# Side-chain replacements in a nanobody against a HipA N-terminal domain protein

A valine just beyond the end of a strand marks the site on the target, a HipA N-terminal domain-containing protein from Gammaproteobacteria. The binder, a 126-residue nanobody, surrounds this valine with framework and CDR3 side chains. All structures and effects described here are computed predictions, plausible but untested by experiment.

Target sequence: MGRKVNVFMFGKLAGTIEEFNDQFAFTYSDNYKGKSVSLSLPIAQKTHLSKELHPYFTGLIPEGWLKKRFSEIQKIDERDTFGLLSANGADLLGAITVLPYVREHDSAKQVINT

Starting binder sequence: QVQLVESGGGLVQAGDSLRLSCAASGRLSSSTIMAWFRQAPGKEREFVAAIIWGGGRTYYADSVRGRFTISKDNAKNTVNLRMNSLKSEDTAIYYCAALLIRISSSYPSLEFDVYWGQGTQVTVSS

Predicted starting complex, target first:
């Protein structure tokens, strides 16, 4: 499985974005009772697939020299829009926050050796 | 490296309150995300609440928002989860987690390290 993040709307978990095989899926959480995160991501459709990160989410990323500056400071490729969104997800303007998704088997990548 | 120890679990009645605590040993940075997860028998571990260590912003699963409150104590290096209006559906092992974001120079350029506590059982009887 590829990279995955939680998407919060006004501090409430709304869904996840998952990257796989050069595609992205935004999926609303089963328990989410709020409004659609965007008119282009209606809640009536639980899963939204796209070849690139959905335009709504790419629109949350800083543009121009600010995007370049974040890429240089954070050492994230400017082409990695999902990486930029994820690294800056706690500092986005507006209602949306993006935080890492965690699975029960996730642990520090360094397995503790004896 | 970060080590986490949870405490405060127990057996309670529906409608009761409980307070879980998570003591962190090791370095936490302002970008560290401290979180609570839970795992009920036969189910996958699910997100409950998170707090950004530096800024203190909080995030909740929709099922617990309004009933649970996550907080931190910088001096004690602890994160707490106050659970009010408990329901039988809240029965689970509750895990504290620390999420450290790590930036890679290669694609994919974002990774993270997750450190787990041992878990503490919360049982809500009806």
């Amino acid at each position: 499985m590829g990279r995955k993040v939680n998407v919060f709307m006004f501090g409430k978990l709304a869904g996840t974005i998952e990257e796989f095989n050069d595609q992205f899926a935004f999926t609303y959480s089963d328990n989410y009772k709020g409004k659609s995160v965007s008119l282009s991501l209606p809640i009536a459709q639980k899963t939204h697939l796209s070849k690139e990160l959905h335009p709504y989410f790419t629109g949350l990323i800083p543009e121009g020299w600010l995007k370049k500056r974040f890429s240089e400071i954070q050492k994230i490729d400017e082409r990695d829009t999902f990486g930029l969104l994820s690294a800056n997800g706690a500092d986005l303007l507006g209602a949306i926050t993006v935080l890492p998704y965690v699975r029960e088997h996730d642990s520090a990548k360094q397995v503790i050796n004896t | 490296q970060v080590q986490l120890v949870e405490s405060g679990g127990g057996l309670v009645q529906a409608g009761d309150s409980l307070r879980l605590s998570c003591a962190a040993s090791g370095r936490l940075s302002s970008s560290t995300i401290m979180a609570w997860f839970r795992q009920a028998p036969g189910k996958e571990r699910e997100f409950v609440a998170a707090i950004i260590w530096g800024g203190g912003r909080t995030y909740y699963a929709d099922s617990v928002r309004g009933r649970f409150t996550i907080s931190k104590d910088n001096a004690k290096n602890t994160v707490n989860l106050r659970m009010n209006s408990l329901k039988s559906e809240d029965t689970a092992i509750y895990y504290c987690a620390a999420l450290l974001i790590r930036i890679s120079s290669s694609y994919p350029s974002l990774e993270f390290d997750v450190y787990w506590g041992q878990g503490t059982q919360v049982t809500v009887s009806s």

Numbering is sequential along each chain and follows no antibody scheme. The valine is target V102, and the site extends from it across target strand residues P100, L99, T97 and F8. Each mutant is made from the best design so far and compared with it.

## 1. Y59F and F112Y

Binder Y59, in CDR2, lies against target F8, T97 and L99, while binder F112, in CDR3, rests on target P100. The predicted effect of the two replacements is a tighter hold on the target.

Both rings keep their partners, and F59 adds target G11. Elsewhere, binder Y107 trades a hydrogen bond to target E19 for contact with D77, and binder E111 loses its salt bridge to target K109. Removing the hydroxyl at 59 may suit the largely nonpolar patch, but neither replacement is tested alone. Both are carried forward.

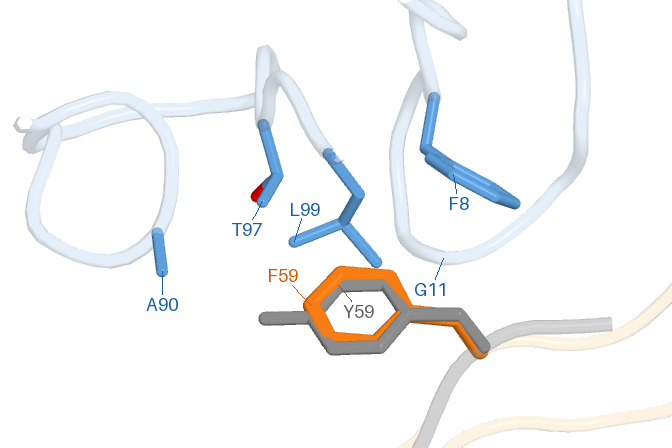
Y59F beside target F8, G11, T97 and L99, with the old side chain gray, the new one orange and target residues blue. These views use one predicted model apiece and draw its polar contacts as dashes; only those that persist from model to model count as bonds in the text.

## 2. D113S

Binder D113, in CDR3, only grazes target A108. One would expect the serine mutant to bind far more weakly than the best design so far.

No reliable binding arrangement emerges, a loss that so slight a contact does not explain. Aspartate stays.

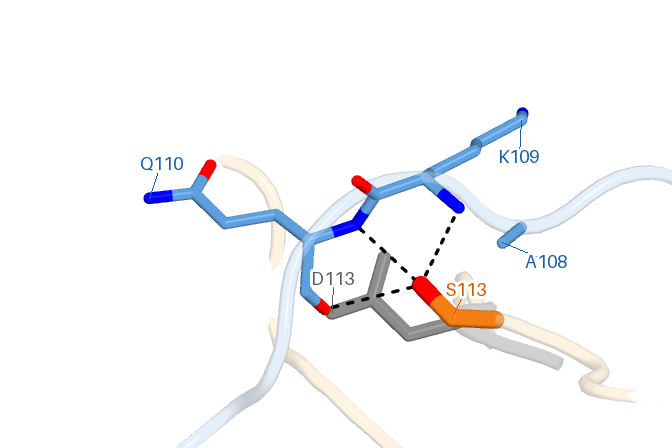
D113S near target A108, K109 and Q110.

## 3. L110T

Binder L110, in CDR3, leans on target S86. For threonine, the prediction reads as a loss in affinity.

T110 hydrogen-bonds to target R3 and meets I76 and G83, while binder F59 loses target G11 and binder Y107 loses target D77. The shorter, branched side chain may rearrange the loop at a cost that its new contacts do not repay. Leucine stays.

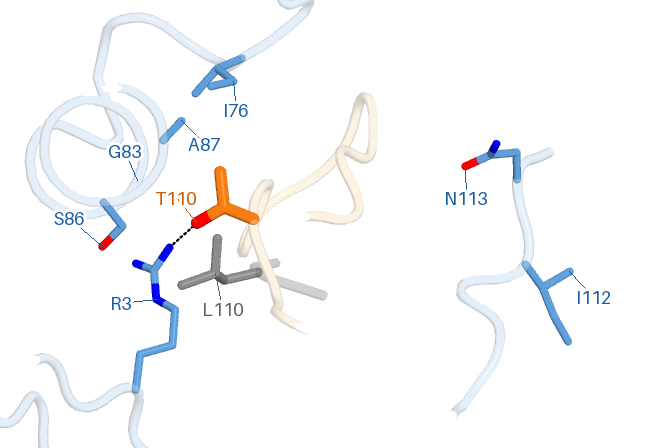
L110T among target R3, I76, G83 and S86.

## 4. Y107E

Binder Y107, in CDR3, sits against target D77 and D80. With glutamate there, the modelled hold is much looser.

The mutant has no dependable placement on the target. Repulsion from the aspartates is a likely cause, perhaps along with loss of the ring. The replacement is dropped.

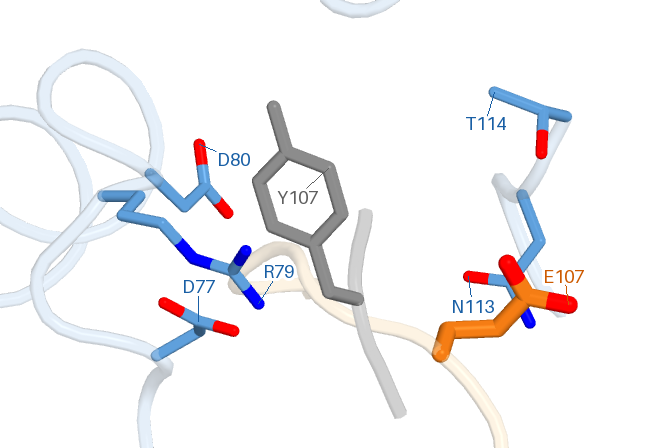
Y107E, overlaid on the earlier design's pose, near target D77, R79 and D80.

## 5. P108Q and L110E

In CDR3, binder P108 brushes target R3 and D80, and binder L110 contacts target S86. This double mutant is expected to bind about as tightly as the best design so far.

Neither new residue keeps a lasting contact, but the binder shifts, and its E111 forms a salt bridge with target R3 and meets S86 and A87. These gains may offset the losses. The pair is not kept.

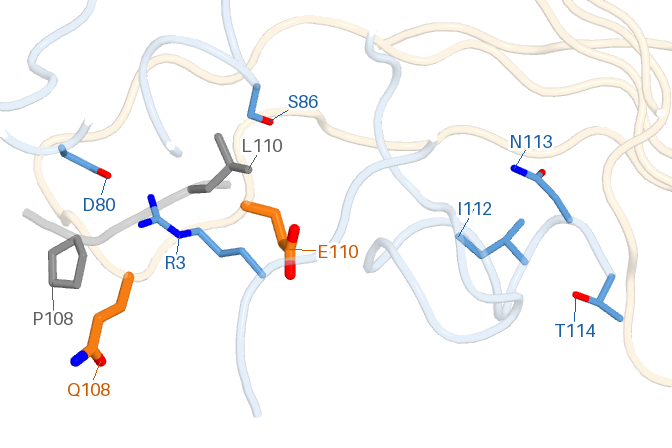
P108Q and L110E near target R3, D80 and S86.

## 6. I33L

Binder I33, in CDR1, rests on target P100. Leucine probably brings a large loss in predicted affinity.

The complex is no longer well defined. Since leucine matches isoleucine in size and nonpolar character, the position of the branch seems to matter, either against the proline or within the binder. Isoleucine stays.

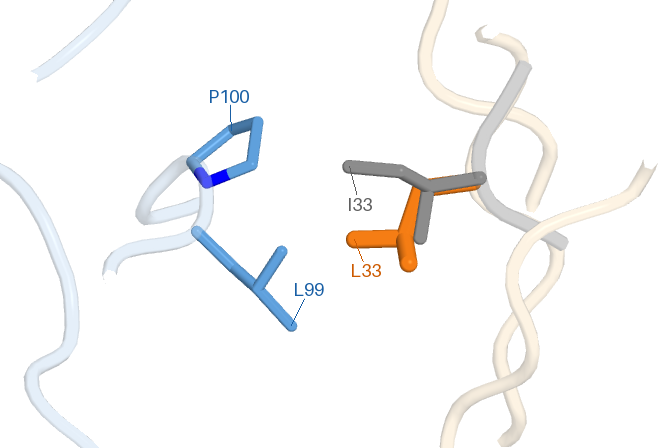
I33L beside target L99 and P100.

## 7. L99F and Y107K

Binder L99, in CDR3, covers target P100 and V102, while binder Y107 lies on target D77 and D80. The computed effect of replacing both is a far looser hold.

No convincing pose is found. Phenylalanine may crowd a close fit, or lysine may substitute poorly for a ring despite its complementary charge. The two effects cannot be separated, and neither replacement is kept.

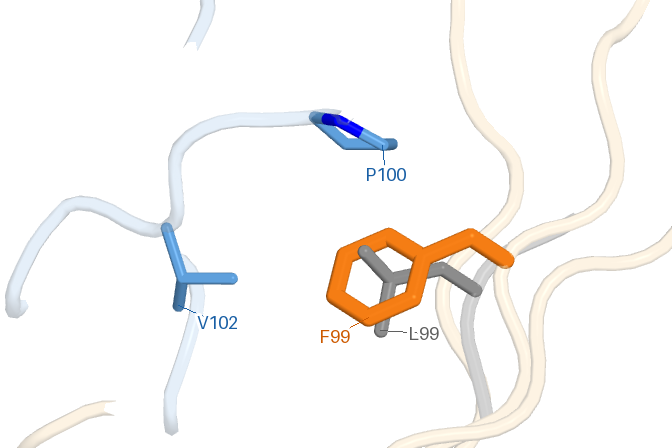
Binder L99F beside target P100 and V102.

## 8. F59S

Binder F59 spans target F8, G11, T97 and L99. One would expect much weaker binding with serine in its place.

The binder's position becomes uncertain. A small polar side chain presumably leaves bare the surface that the ring buries. Phenylalanine stays.

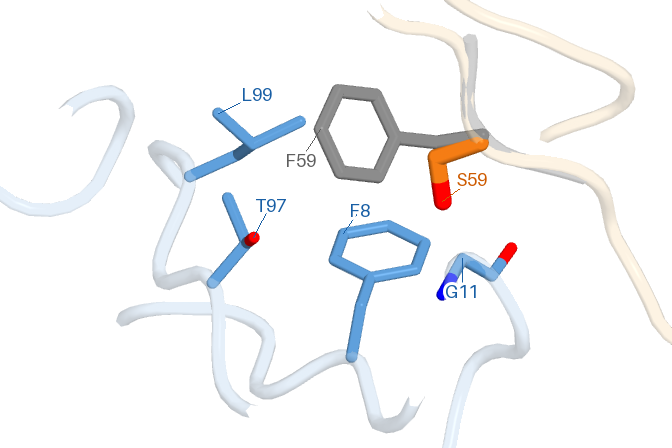
F59S, overlaid on the earlier design's pose, with target F8, G11, T97 and L99.

## 9. V114S

Binder V114, in CDR3, touches target V102 and D106, and its backbone hydrogen-bonds to that of target A108. The prediction for serine points to a large loss in affinity.

The mutant settles into no clear arrangement. Serine could make the same backbone bond, so lost nonpolar packing is the likelier cause. Valine stays.

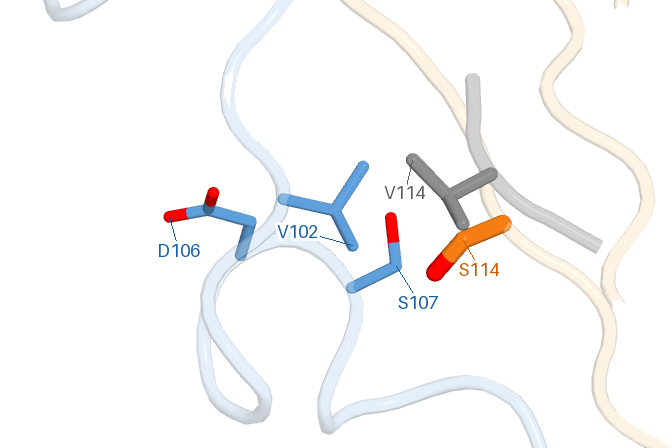
V114S near target V102, D106 and S107.

## 10. Y107H and S109Y

Binder Y107 contacts target D77 and D80, and its CDR3 neighbor S109 just reaches target R3. With both replaced, the predicted hold is tighter.

The binder shifts, leaving H107 in light contact with target K75 and Y109 lying against target R3. A ring stacked along an arginine could help, although the gain cannot be assigned to either replacement. Both are carried forward.

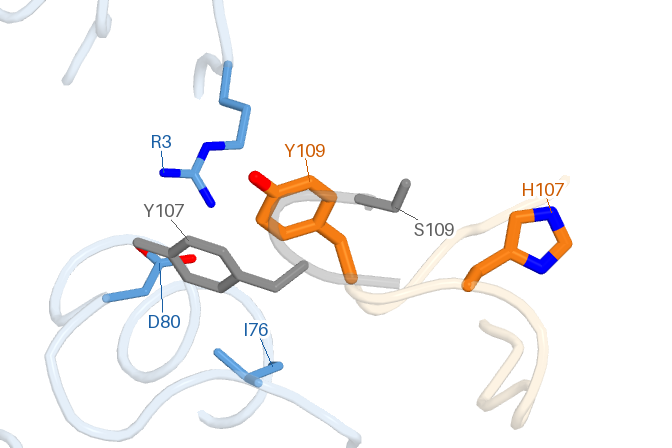
Y107H and S109Y near target R3, I76 and D80, with the old binder overlaid on the new pose.

## 11. R57L and V114A

Binder R57, in CDR2, hydrogen-bonds to target T97 and the backbone of A90. Binder V114 still meets target V102, D106 and A108. The double mutant is expected to bind far more weakly.

No trustworthy complex results. Leucine cannot make arginine's side-chain hydrogen bonds, and alanine offers less packing surface, so either or both may be responsible. The pair is dropped.

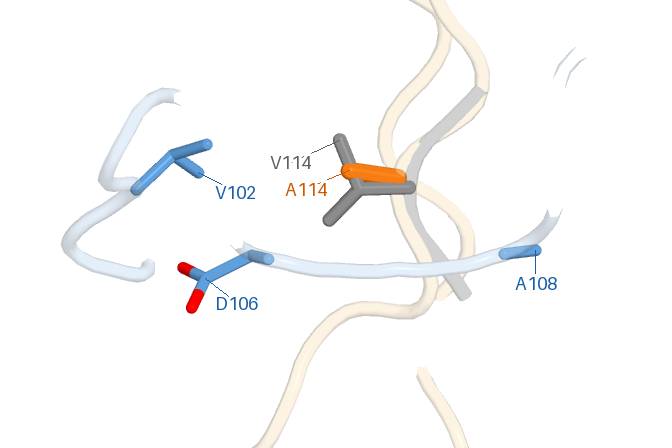
V114A, overlaid on the earlier design's pose, with target V102, D106 and A108.

## 12. F59Q

Binder F59 still covers target F8, G11, T97 and L99. Glutamine probably causes a steep fall in computed affinity.

The binder cannot be placed reliably. Glutamine is longer than serine yet also fares badly, suggesting that reach cannot substitute for a flat, nonpolar face. Phenylalanine stays.

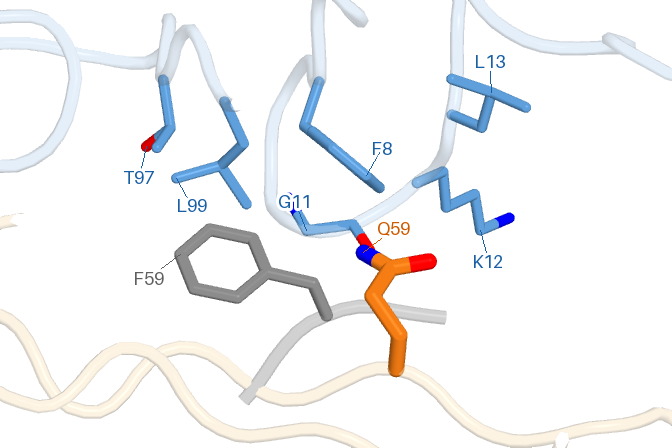
F59Q among target F8, G11, T97 and L99.

## 13. I33K

Lysine replaces binder I33, which contacts target P100. The modelled effect is a much looser hold.

The interface is left unresolved. A flexible, charged chain probably cannot reproduce isoleucine's compact fit against the proline ring. The replacement is dropped.

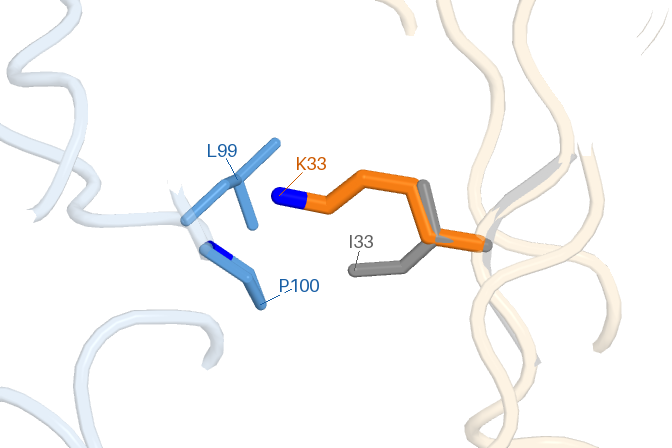
I33K, overlaid on the earlier design's pose, beside target L99 and P100.

## 14. D113S

Binder D113 now rests against target A108, in a loop that carries H107 and Y109. One would expect this serine mutant to bind more tightly than the best design so far.

S113 has no persistent target contact, so the contacts do not explain the gain. The same replacement is strongly unfavorable in mutant 2, which suggests that the changes at 107 and 109 alter what the loop needs here. D113S is carried forward.

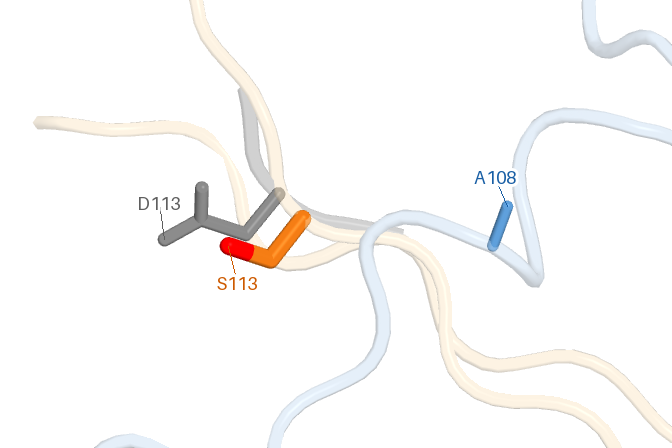
D113S beside target A108.

## 15. V114Y

Binder V114 now contacts only target V102. For tyrosine, the prediction reads as a large loss in affinity.

No well-defined pose remains. The ring is probably too bulky, and together with the serine result this suggests a space suited to a compact nonpolar group. Valine stays.

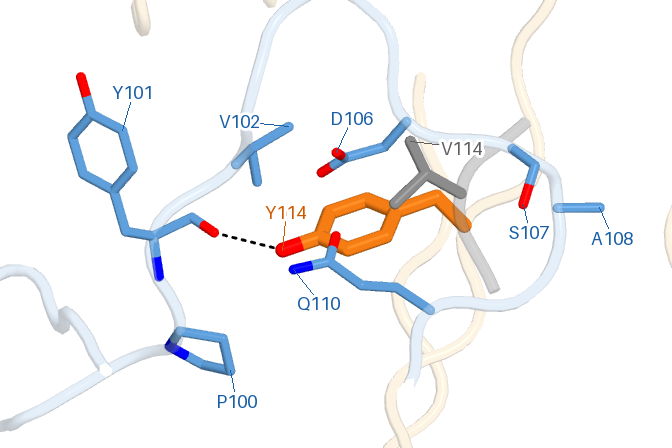
V114Y among target P100, V102, D106 and A108.

## 16. I101K

Binder I101, in CDR3, makes only glancing contact with target P100. With lysine there, the computed hold is tighter.

The binder shifts, and K101 lightly touches target A87. A charged side chain may suit a position so little engaged with the target, but this faint contact does not establish a cause. I101K is carried forward.

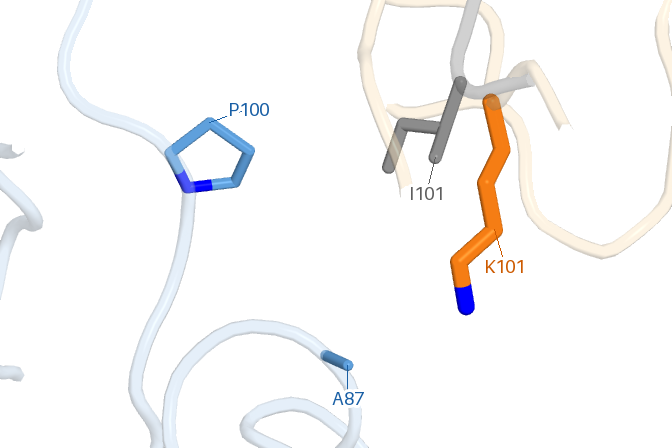
I101K near target A87 and P100.

## 17. I33T and L99S

Binder I33 and L99 both lie on target P100, and the latter also reaches target V102. The double mutant is expected to bind much more weakly.

It finds no reliable position. Both replacements put smaller, polar groups against a nonpolar surface, which probably weakens packing, though their separate shares are unknown. Neither is kept.

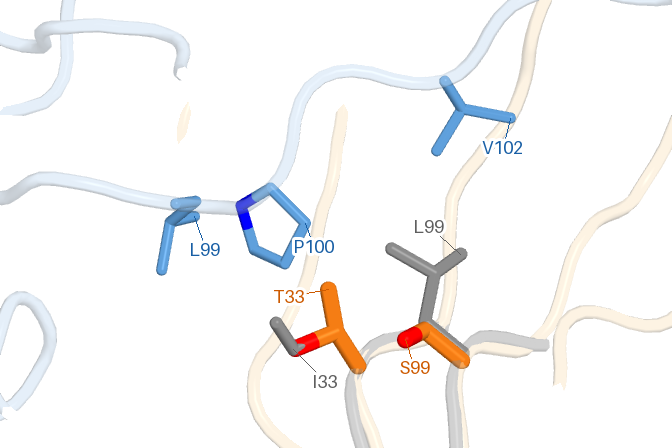
Binder I33T and L99S, overlaid on the earlier design's pose, with target L99, P100 and V102.

## 18. F59M

Binder F59 lies across target F8, G11, T97 and L99. The prediction for methionine points to a large loss in affinity.

M59 keeps all of these partners except G11, but the binder shifts. Its I33 slides from target P100 to L99, and its D62 loses a salt bridge to target K12 and contact with Y32. New contacts with target A87 and A90 apparently do not compensate. A rigid ring may hold the interface in register better than a flexible chain. Phenylalanine stays.

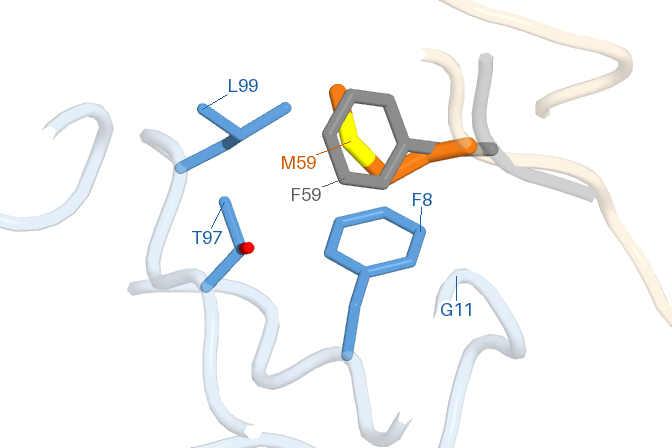
F59M beside target F8, G11, T97 and L99.

## The final design and what the target favors

The best design overall is mutant 16, which carries Y59F, I101K, Y107H, S109Y, F112Y and D113S. It is predicted to bind far better than the starting design, with a confidently modelled interface.

Final binder sequence: QVQLVESGGGLVQAGDSLRLSCAASGRLSSSTIMAWFRQAPGKEREFVAAIIWGGGRTFYADSVRGRFTISKDNAKNTVNLRMNSLKSEDTAIYYCAALLKRISSSHPYLEYSVYWGQGTQVTVSS

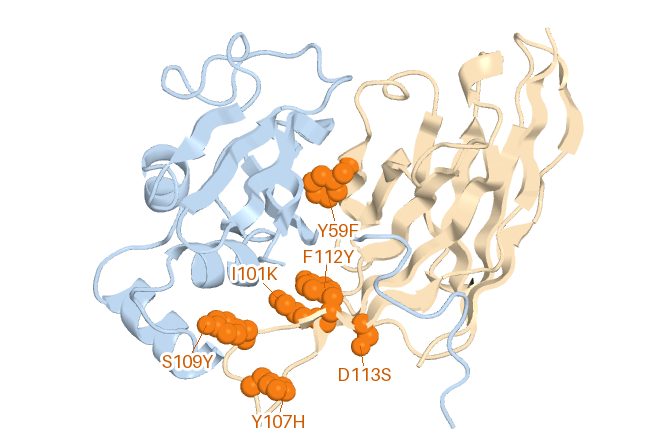
The final complex, with the target pale blue, the binder pale orange and side chains that differ from the start shown as orange spheres.

The predictions favor closely fitted nonpolar side chains over the target's strands and V102. These are an aromatic ring at binder 59 against target F8, T97 and L99, isoleucine at binder 33 against target P100, and valine at binder 114 against target V102. Binder L99 and the hydrogen-bonding R57 also appear worth keeping, although each is replaced only as part of a pair. Binder framework residues supply further contacts that no mutant tests, including F37 and W116 on target V102, F47 on target F8, and the Y60 backbone with target G11 and L13.

The room for predicted improvement lies mostly in CDR3, with lysine at 101, histidine at 107 together with tyrosine at 109, and serine at 113 only once that pair is present. The predictions disfavor nonaromatic residues at 59, altered branching or charge at 33, polar or bulky groups at 114, threonine at 110, and a negative charge at 107 near target D77 and D80.